The target was a DUF1090 domain-containing protein from Jeongeupia sp. HS-3.

Target sequence: MKSRVALMSLSGFLIVGMANAAGEVCTAKISDIENQIRQAREQHNDNRVQGLETALQQTRANCSEAGEQAKLEQRRADANAEVAEAQRDVSKAQRTLDQAKSEGRSAKKIADRQQKLDKAQRKLSERKAELKALGSM

Starting minibinder sequence: SNEDDNRRFFRLLRFLIMLLNNKIQSFLQAVDSGEDEETVRQKLIQVIKTASVILELTTAKIEADADDA

Predicted structure:
């Protein structure tokens, strides 16, 4: 039946696309722990190997696509809030600088306010880069 | 605080490096298995995109830290 085959094909396509994005994190976590086990064995660190084998067991049992997606969404929400805070700090530093200029404050005072604005702008750029990195996953 | 910022940065960096390592292995597996050129190219693009994100993050961190020097 053409319509039943078409529905199955569309459902399979959507599921594969979503599963590929979420499943990549769990695969990466398992591979990372396996790499650490190899390194710990090469260093003859038996206590670390034992701890890592427990972590590997727990990760294989507990890592899920939905759980990792939820963690990433929470990290993105937190990063977005940090950007908003940094933006507000830039706005405050800008207003303080503008007020100093309108009051005719000394060149030293204006330079100090400019430096605070520049620092706030670089912090904002850092928070935006963090958010962008979390969005690229 | 600076310690909180550093902890956040290295935690995120560690996570991105973990993902990059996995994408590199996926690319190498595609080459070794003889997958078609388009598949290999797309996997390489994913490696480069992740590396570019890490570079951008690291550059922003270095610039922000310079204000404290």
């Amino acid at each position: 039946m053409k319509s039943r085959v078409a529905l199955m094909s569309l459902s399979g396509f959507l599921i594969v696309g979503m599963a590929n994005a979420a499943g990549e994190v769990c695969t990466a976590k398992i591979s990372d722990i396996e790499n650490q086990i190899r390194q710990a064995r090469e260093q003859h660190n038996d206590n670390r190997v034992q701890g890592l084998e427990t972590a590997l067991q727990q990760t294989r049992a507990n890592c899920s696509e939905a759980g990792e997606q939820a963690k990433l969404e929470q990290r993105r929400a937190d990063a977005n809030a940090e950007v908003a805070e940094a933006q507000r700090d830039v706005s405050k530093a800008q207003r303080t600088l503008d007020q100093a200029k309108s009051e005719g404050r000394s060149a030293k005072k204006i330079a100090d306010r400019q430096q605070k604005l520049d620092k706030a702008q670089r912090k904002l750029s850092e928070r935006k880069a963090e958010l962008k990195a979390l969005g690229s996953m | 605080s600076n310690e909180d910022d550093n902890r956040r940065f290295f935690r995120l960096l560690r996570f991105l490096i973990m993902l990059l390592n996995n994408k590199i292995q996926s690319f190498l597996q595609a080459v070794d298995s003889g997958e078609d050129e388009e598949t290999v190219r797309q996997k390489l693009i994913q490696v480069i995109k992740t590396a570019s994100v890490i570079l951008e993050l690291t550059t922003a961190k270095i610039e922000a830290d310079a204000d404290d020097a």

All structures and outcomes described here were computational predictions, and none came from measurement.

## Variant 1

Q46K/E63A scored level with the starting design, which remained the incumbent. Both mutations lay in binder helix 2. Position 46 made no stable target contact before or after, and position 63 only grazed target R122 as either glutamate or alanine, suggesting that its negative charge contributed little.

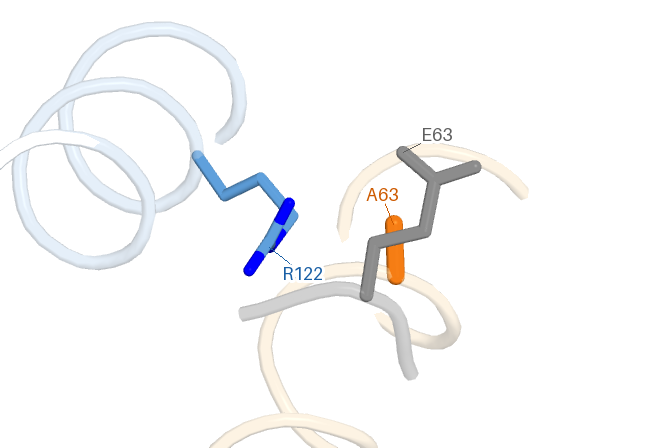
E63A beside target R122, with the old side chain in gray, the new one in orange and the target residue in blue. In every panel, a dashed line is a polar contact in that particular model; the text counts only contacts that most of the models share.

## Variant 2

R8W/F15Q/N22Y, all in helix 1, scored far below the incumbent. Binder R8 had formed salt bridges with target E82 and E130, F15 had nestled against target V25, L72 and M137, and N22 had rested on target A28. The variant could not be placed reliably. Putting a bulky ring among charged residues or a polar amide on a hydrophobic patch could each have been costly.

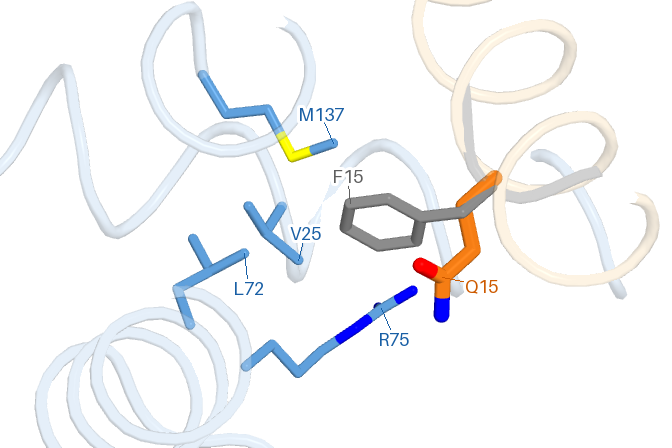
F15Q with target V25, L72, R75 and M137, the variant overlaid on the earlier pose.

## Variant 3

N22Y/K23R scored on a par with the incumbent and was not retained. Tyrosine extended the contact of binder position 22 from target A28 to E24 and T27, and arginine kept the salt bridge to target E24 while also packing against it. Binder F15, however, lost target L72. The added contact brought no net benefit.

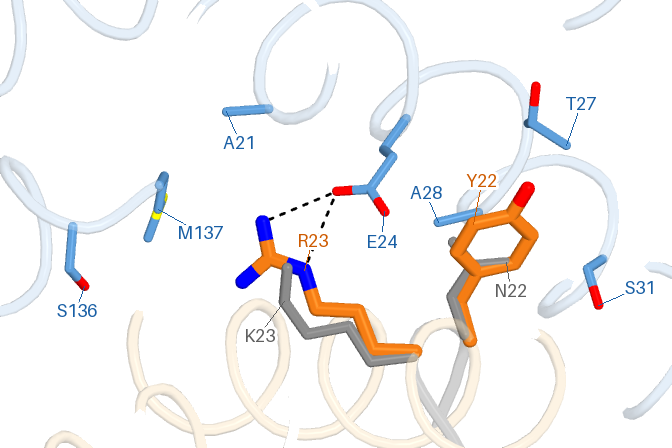
N22Y/K23R near target E24, T27 and A28.

## Variant 4

The N22L/V53H/D68N variant scored below the incumbent. Binder position 22 moved from target A28 to V25. In helix 2, H53 kept target A133 and added packing on K132 and a hydrogen bond to S136, while N68 replaced a salt bridge to target K119 with a hydrogen bond. The binder shifted, breaking the salt bridges from its D5 and R14 to target R127 and D32, respectively. These lost charge pairs may have outweighed the local gains.

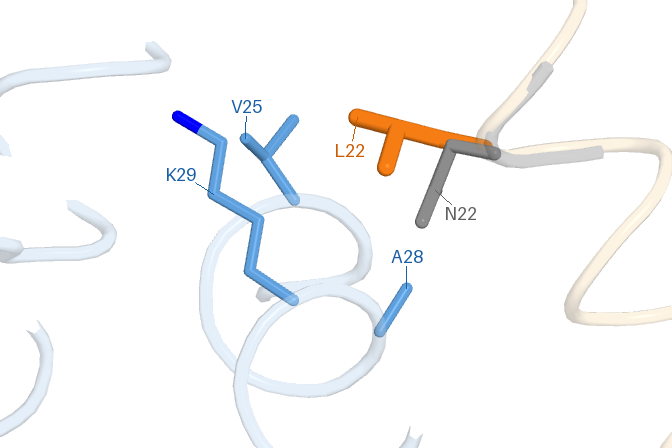
N22L with target V25, A28 and K29, the old binder overlaid on the new pose.

## Variant 5

With E56I/K61E/E63D in helix 2, the design scored far below the incumbent. No dependable binding mode emerged. Isoleucine could not reproduce the salt bridge from binder E56 to target K132, and K61E put a negative charge at a position bordering target E126, where repulsion was plausible. Binder E63 had only brushed target R122, making it a less likely cause.

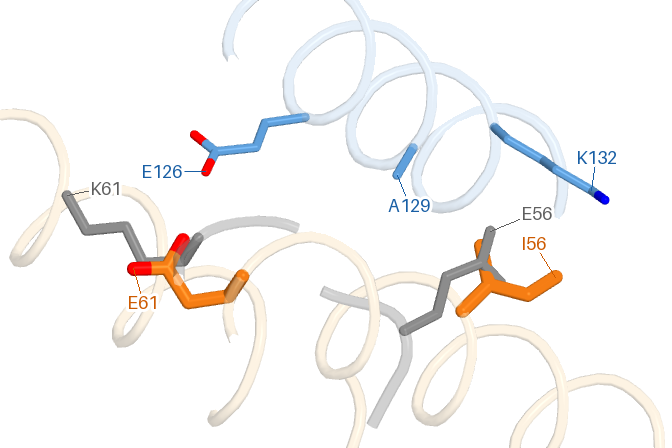
E56I/K61E with target E126, A129 and K132.

## Variant 6

R8W/K23N scored far below the incumbent. The mutations removed the positive charges that had paired binder position 8 with target E82 and E130, and position 23 with target E24, and the resulting pose was uncertain. Both variants containing R8W thus fared badly, suggesting that tryptophan suited this charged site poorly, although it was never tested alone.

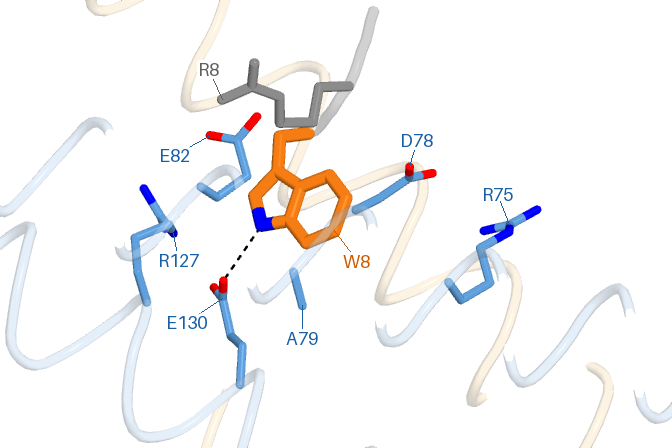
R8W near target R75, E82, R127 and E130.

## Variant 7

R8K/L19M/K23M scored above the incumbent, and all three helix 1 mutations were carried forward. Binder M19 kept the leucine's contacts with target V25 and M137 and also reached E24. Binder K8 only skimmed target E82, giving up arginine's salt bridges but also its proximity to the like-charged target R127. Position 23 exchanged its salt bridge to target E24 for marginal contact with M137, and binder F15 lost target V25. Broader packing by the flexible M19, or reduced repulsion at position 8, may have more than offset these losses.

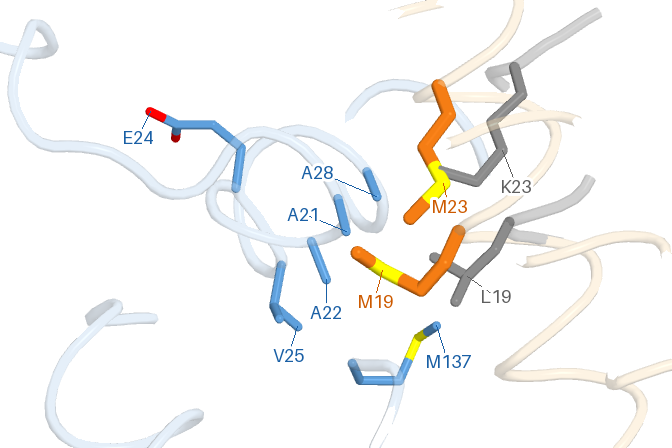
L19M/K23M near target E24, V25, A28 and M137.

## Variant 8

M19L/Q46S scored below the new incumbent. Restoring leucine at binder position 19 preserved packing on target V25 and M137 but not E24. Binder F15 regained target V25, whereas binder L16 lost target A133. Because Q46S removed only a glancing contact with target N20, the reversion was the likelier cause, consistent with the longer, unbranched methionine fitting this surface better.

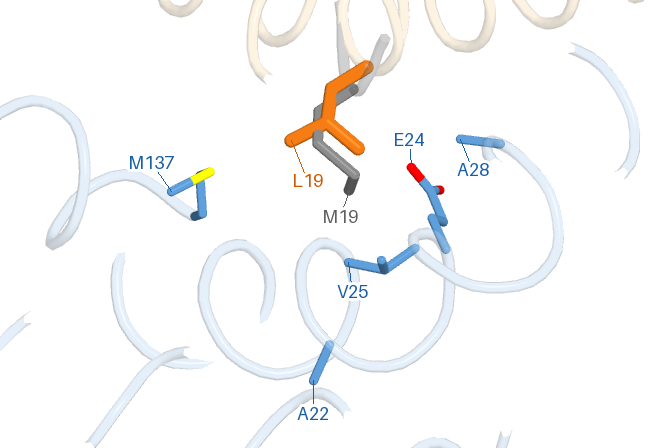
M19L with target E24, V25, A28 and M137.

## Variant 9

D32E/E63N scored about the same as the incumbent, which was kept. Binder position 32, in helix 1, had no persistent target contact with either acidic side chain, and position 63 stayed at the fringe of target R122. Binder F15 recovered its contact with target V25 without evident benefit.

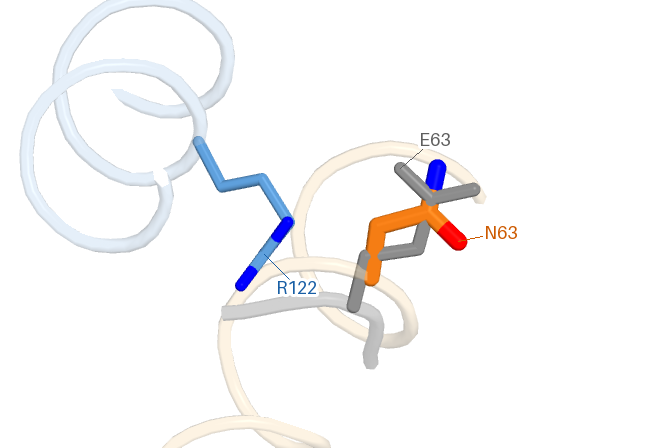
E63N beside target R122.

## Variant 10

The L16M/V53I variant scored above the incumbent and replaced it. Binder M16, in helix 1, lay against target A133 and M137, as leucine had. In helix 2, I53 kept target A133 but not the valine's contact with K132. Binder M23 now packed properly against target M137. The two hydrophobic substitutions may have improved the fit around target A133 and M137, but their contributions could not be separated.

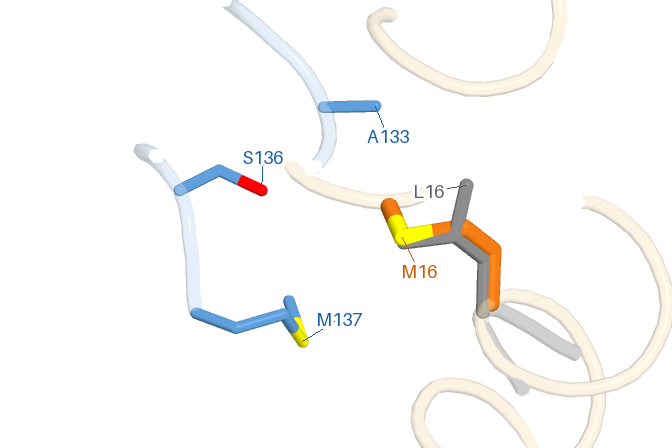
L16M with target A133, S136 and M137.

## Variant 11

F15M/A60G scored far below the incumbent. The ring of binder F15 had spanned target V25, L72 and M137, whereas methionine reached only M137. Glycine at binder position 60 lost most of alanine's contact with target E126. Binder M18, M23 and L57 also lost packing, although L12 and I53 gained some. Both the missing aromatic surface and glycine's low helix propensity were plausible causes.

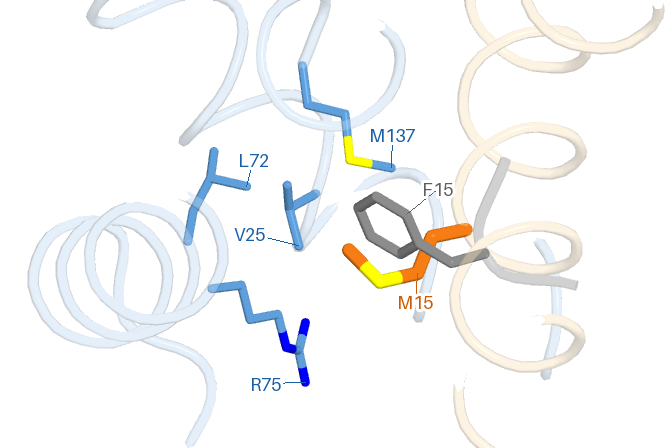
F15M with target V25, L72, R75 and M137.

## Variant 12

Introducing I53L/E56N/A60V into helix 2 gave a design that scored below the incumbent. Binder position 53 moved from target A133 to K132, and N56 lost the salt bridge to K132. Valine at position 60 added target S125 and A129 to the existing E126 contact. Binder D68 gained a salt bridge to target R122, but target E126 lost its pairing with binder K61 and lay near the like-charged binder D65. Poorer charge matching may have outweighed the extra packing.

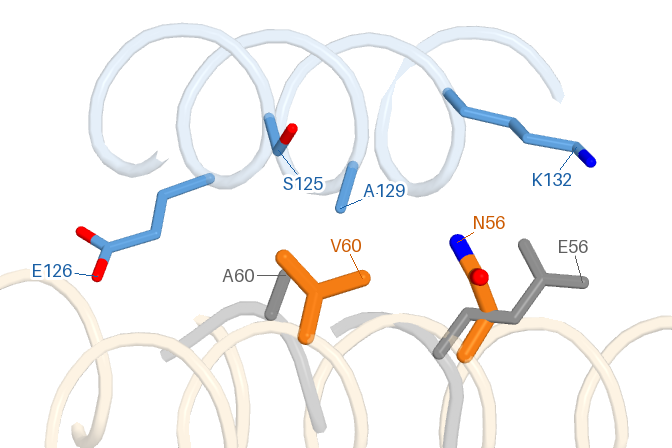
A60V/E56N with target S125, E126, A129 and K132.

## Variant 13

E56L/L57P/D67N scored far below the incumbent. Binder positions 56 and 67 disengaged, losing their salt bridges to target K132 and R122, and position 57 kept target A129 but not E130. The salt bridges of binder D5 and K8 also disappeared, despite some new packing elsewhere. Proline, which lacks a backbone amide hydrogen, may have distorted helix 2 and compounded the loss of charge.

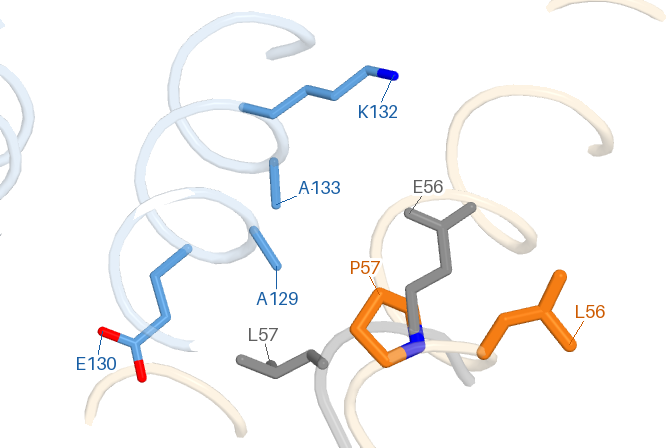
L57P/E56L with target A129, E130, K132 and A133.

## Variant 14

The L12A/Q46L variant scored far below the incumbent. Binder L12, in helix 1, had packed against target E130 and L134, while binder Q46 had no lasting contact. No reliable pose was obtained for the variant. Shortening the leucine probably removed important hydrophobic packing, although an effect of Q46L could not be excluded.

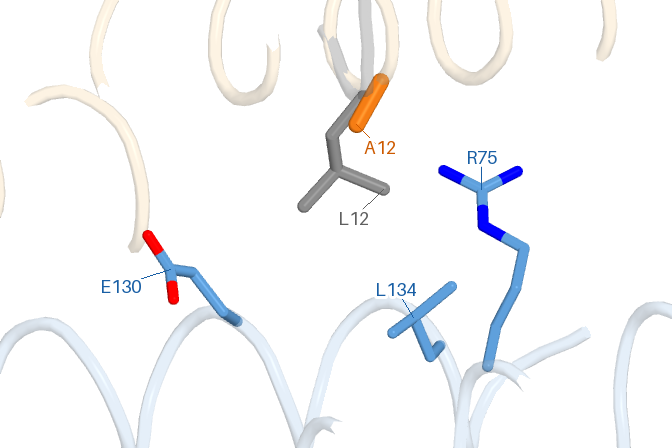
L12A with target R75, E130 and L134, the variant superimposed on the earlier pose.

## Variant 15

Q46S/E63K/D67E, all in helix 2, scored far below the incumbent. Binder D67 had packed on target K119 and R122 and formed a salt bridge with the latter, but glutamate kept only the R122 packing. Binder K63 lost the faint contact with R122, and position 46 remained unengaged. The pose shifted, giving binder F15 and M19 new contacts but separating binder R14 from target D32 and binder M18 from target A28. A longer acid and a new positive charge near target R122 may together have displaced the binder.

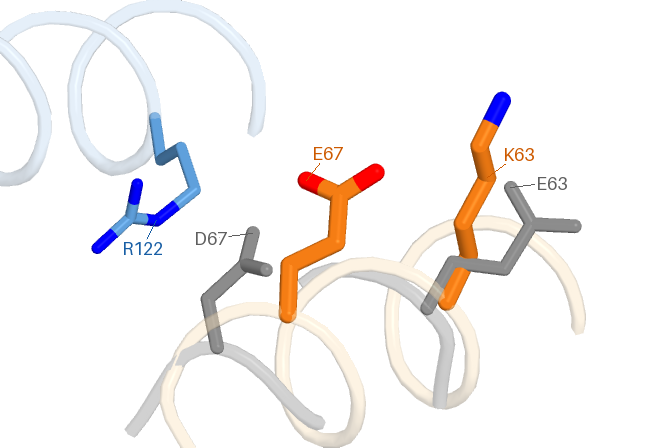
D67E/E63K with target R122, the old binder superimposed on the new pose.

## Variant 16

With L12N/L57I, the design scored far below the incumbent. Binder position 12 traded packing on target E130 and L134 for a hydrogen bond to target R75. Binder L57 had sat against target A129 and E130, whereas the β-branched isoleucine only grazed these and A133. Binder F15 lost target L72, and binder M19 and M23 lost target M137. Leucine's hydrophobicity at 12, its shape at 57, or both appeared to matter.

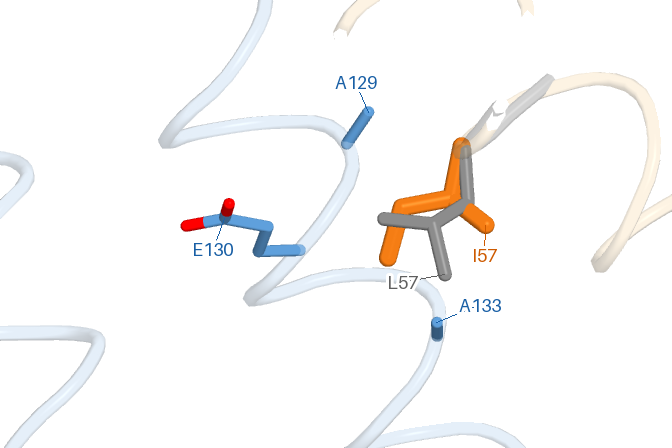
L57I with target A129, E130 and A133.

## Variant 17

L57K/K61I scored far below the incumbent. The mutations replaced the leucine resting on target A129 and E130 with a charged residue and removed the lysine paired with target E126. The new pose was too uncertain to interpret, but a lysine at binder position 57 apparently could not make up for these losses, despite the acidic target residues nearby.

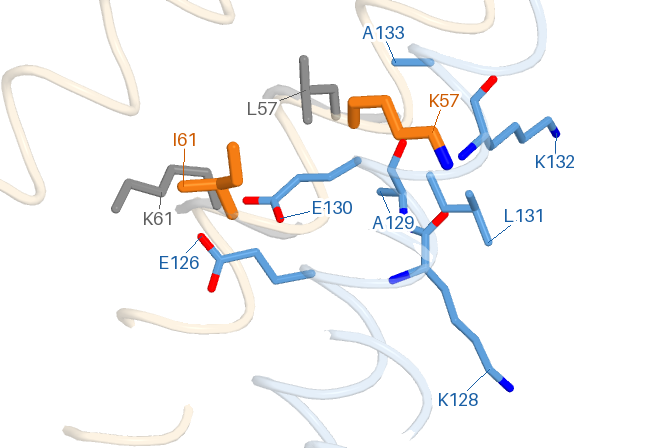
L57K/K61I near target E126, A129, E130 and A133, the variant overlaid on the earlier pose.

## Final design and target preferences

The best design overall was variant 10, which carried R8K/L16M/L19M/K23M/V53I. It scored above the starting design, and its interface was predicted with confidence.

Final sequence: SNEDDNRKFFRLLRFMIMMLNNMIQSFLQAVDSGEDEETVRQKLIQVIKTASIILELTTAKIEADADDA

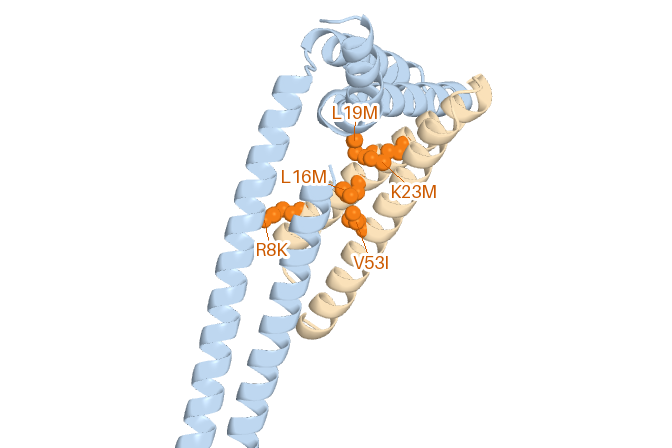
The final complex, with the target in pale blue, the binder in pale orange and side chains that differ from the start as orange spheres.

The predictions favored a hydrophobic center built from both binder helices. Helix 1 placed L12 on target E130 and L134, the aromatic F15 across target V25, L72 and M137, and M18 on target A28, K29 and D32. Methionines at binder positions 16, 19 and 23 gathered around target M137, with the clearest support for M19. Helix 2 placed I53 on target A133, L57 on target A129 and E130, and the small A60 and A64 on target E126.

Around this center, the favored design matched charges. Binder D5 paired with target K123 and R127, and binder K8, R14, E56, K61, D67 and D68 paired with target E82, D32, K132, E126, R122 and K119, respectively. Binder positions 22, 32, 46 and 63 tolerated at least some substitutions.

The predictions disfavored variants with tryptophan at binder position 8, a small or polar residue at 12, no aromatic ring at 15, proline, isoleucine or lysine at 57, glycine at 60, or disrupted charge pairs along helix 2. Because every variant combined mutations, these preferences for individual positions remained inferences.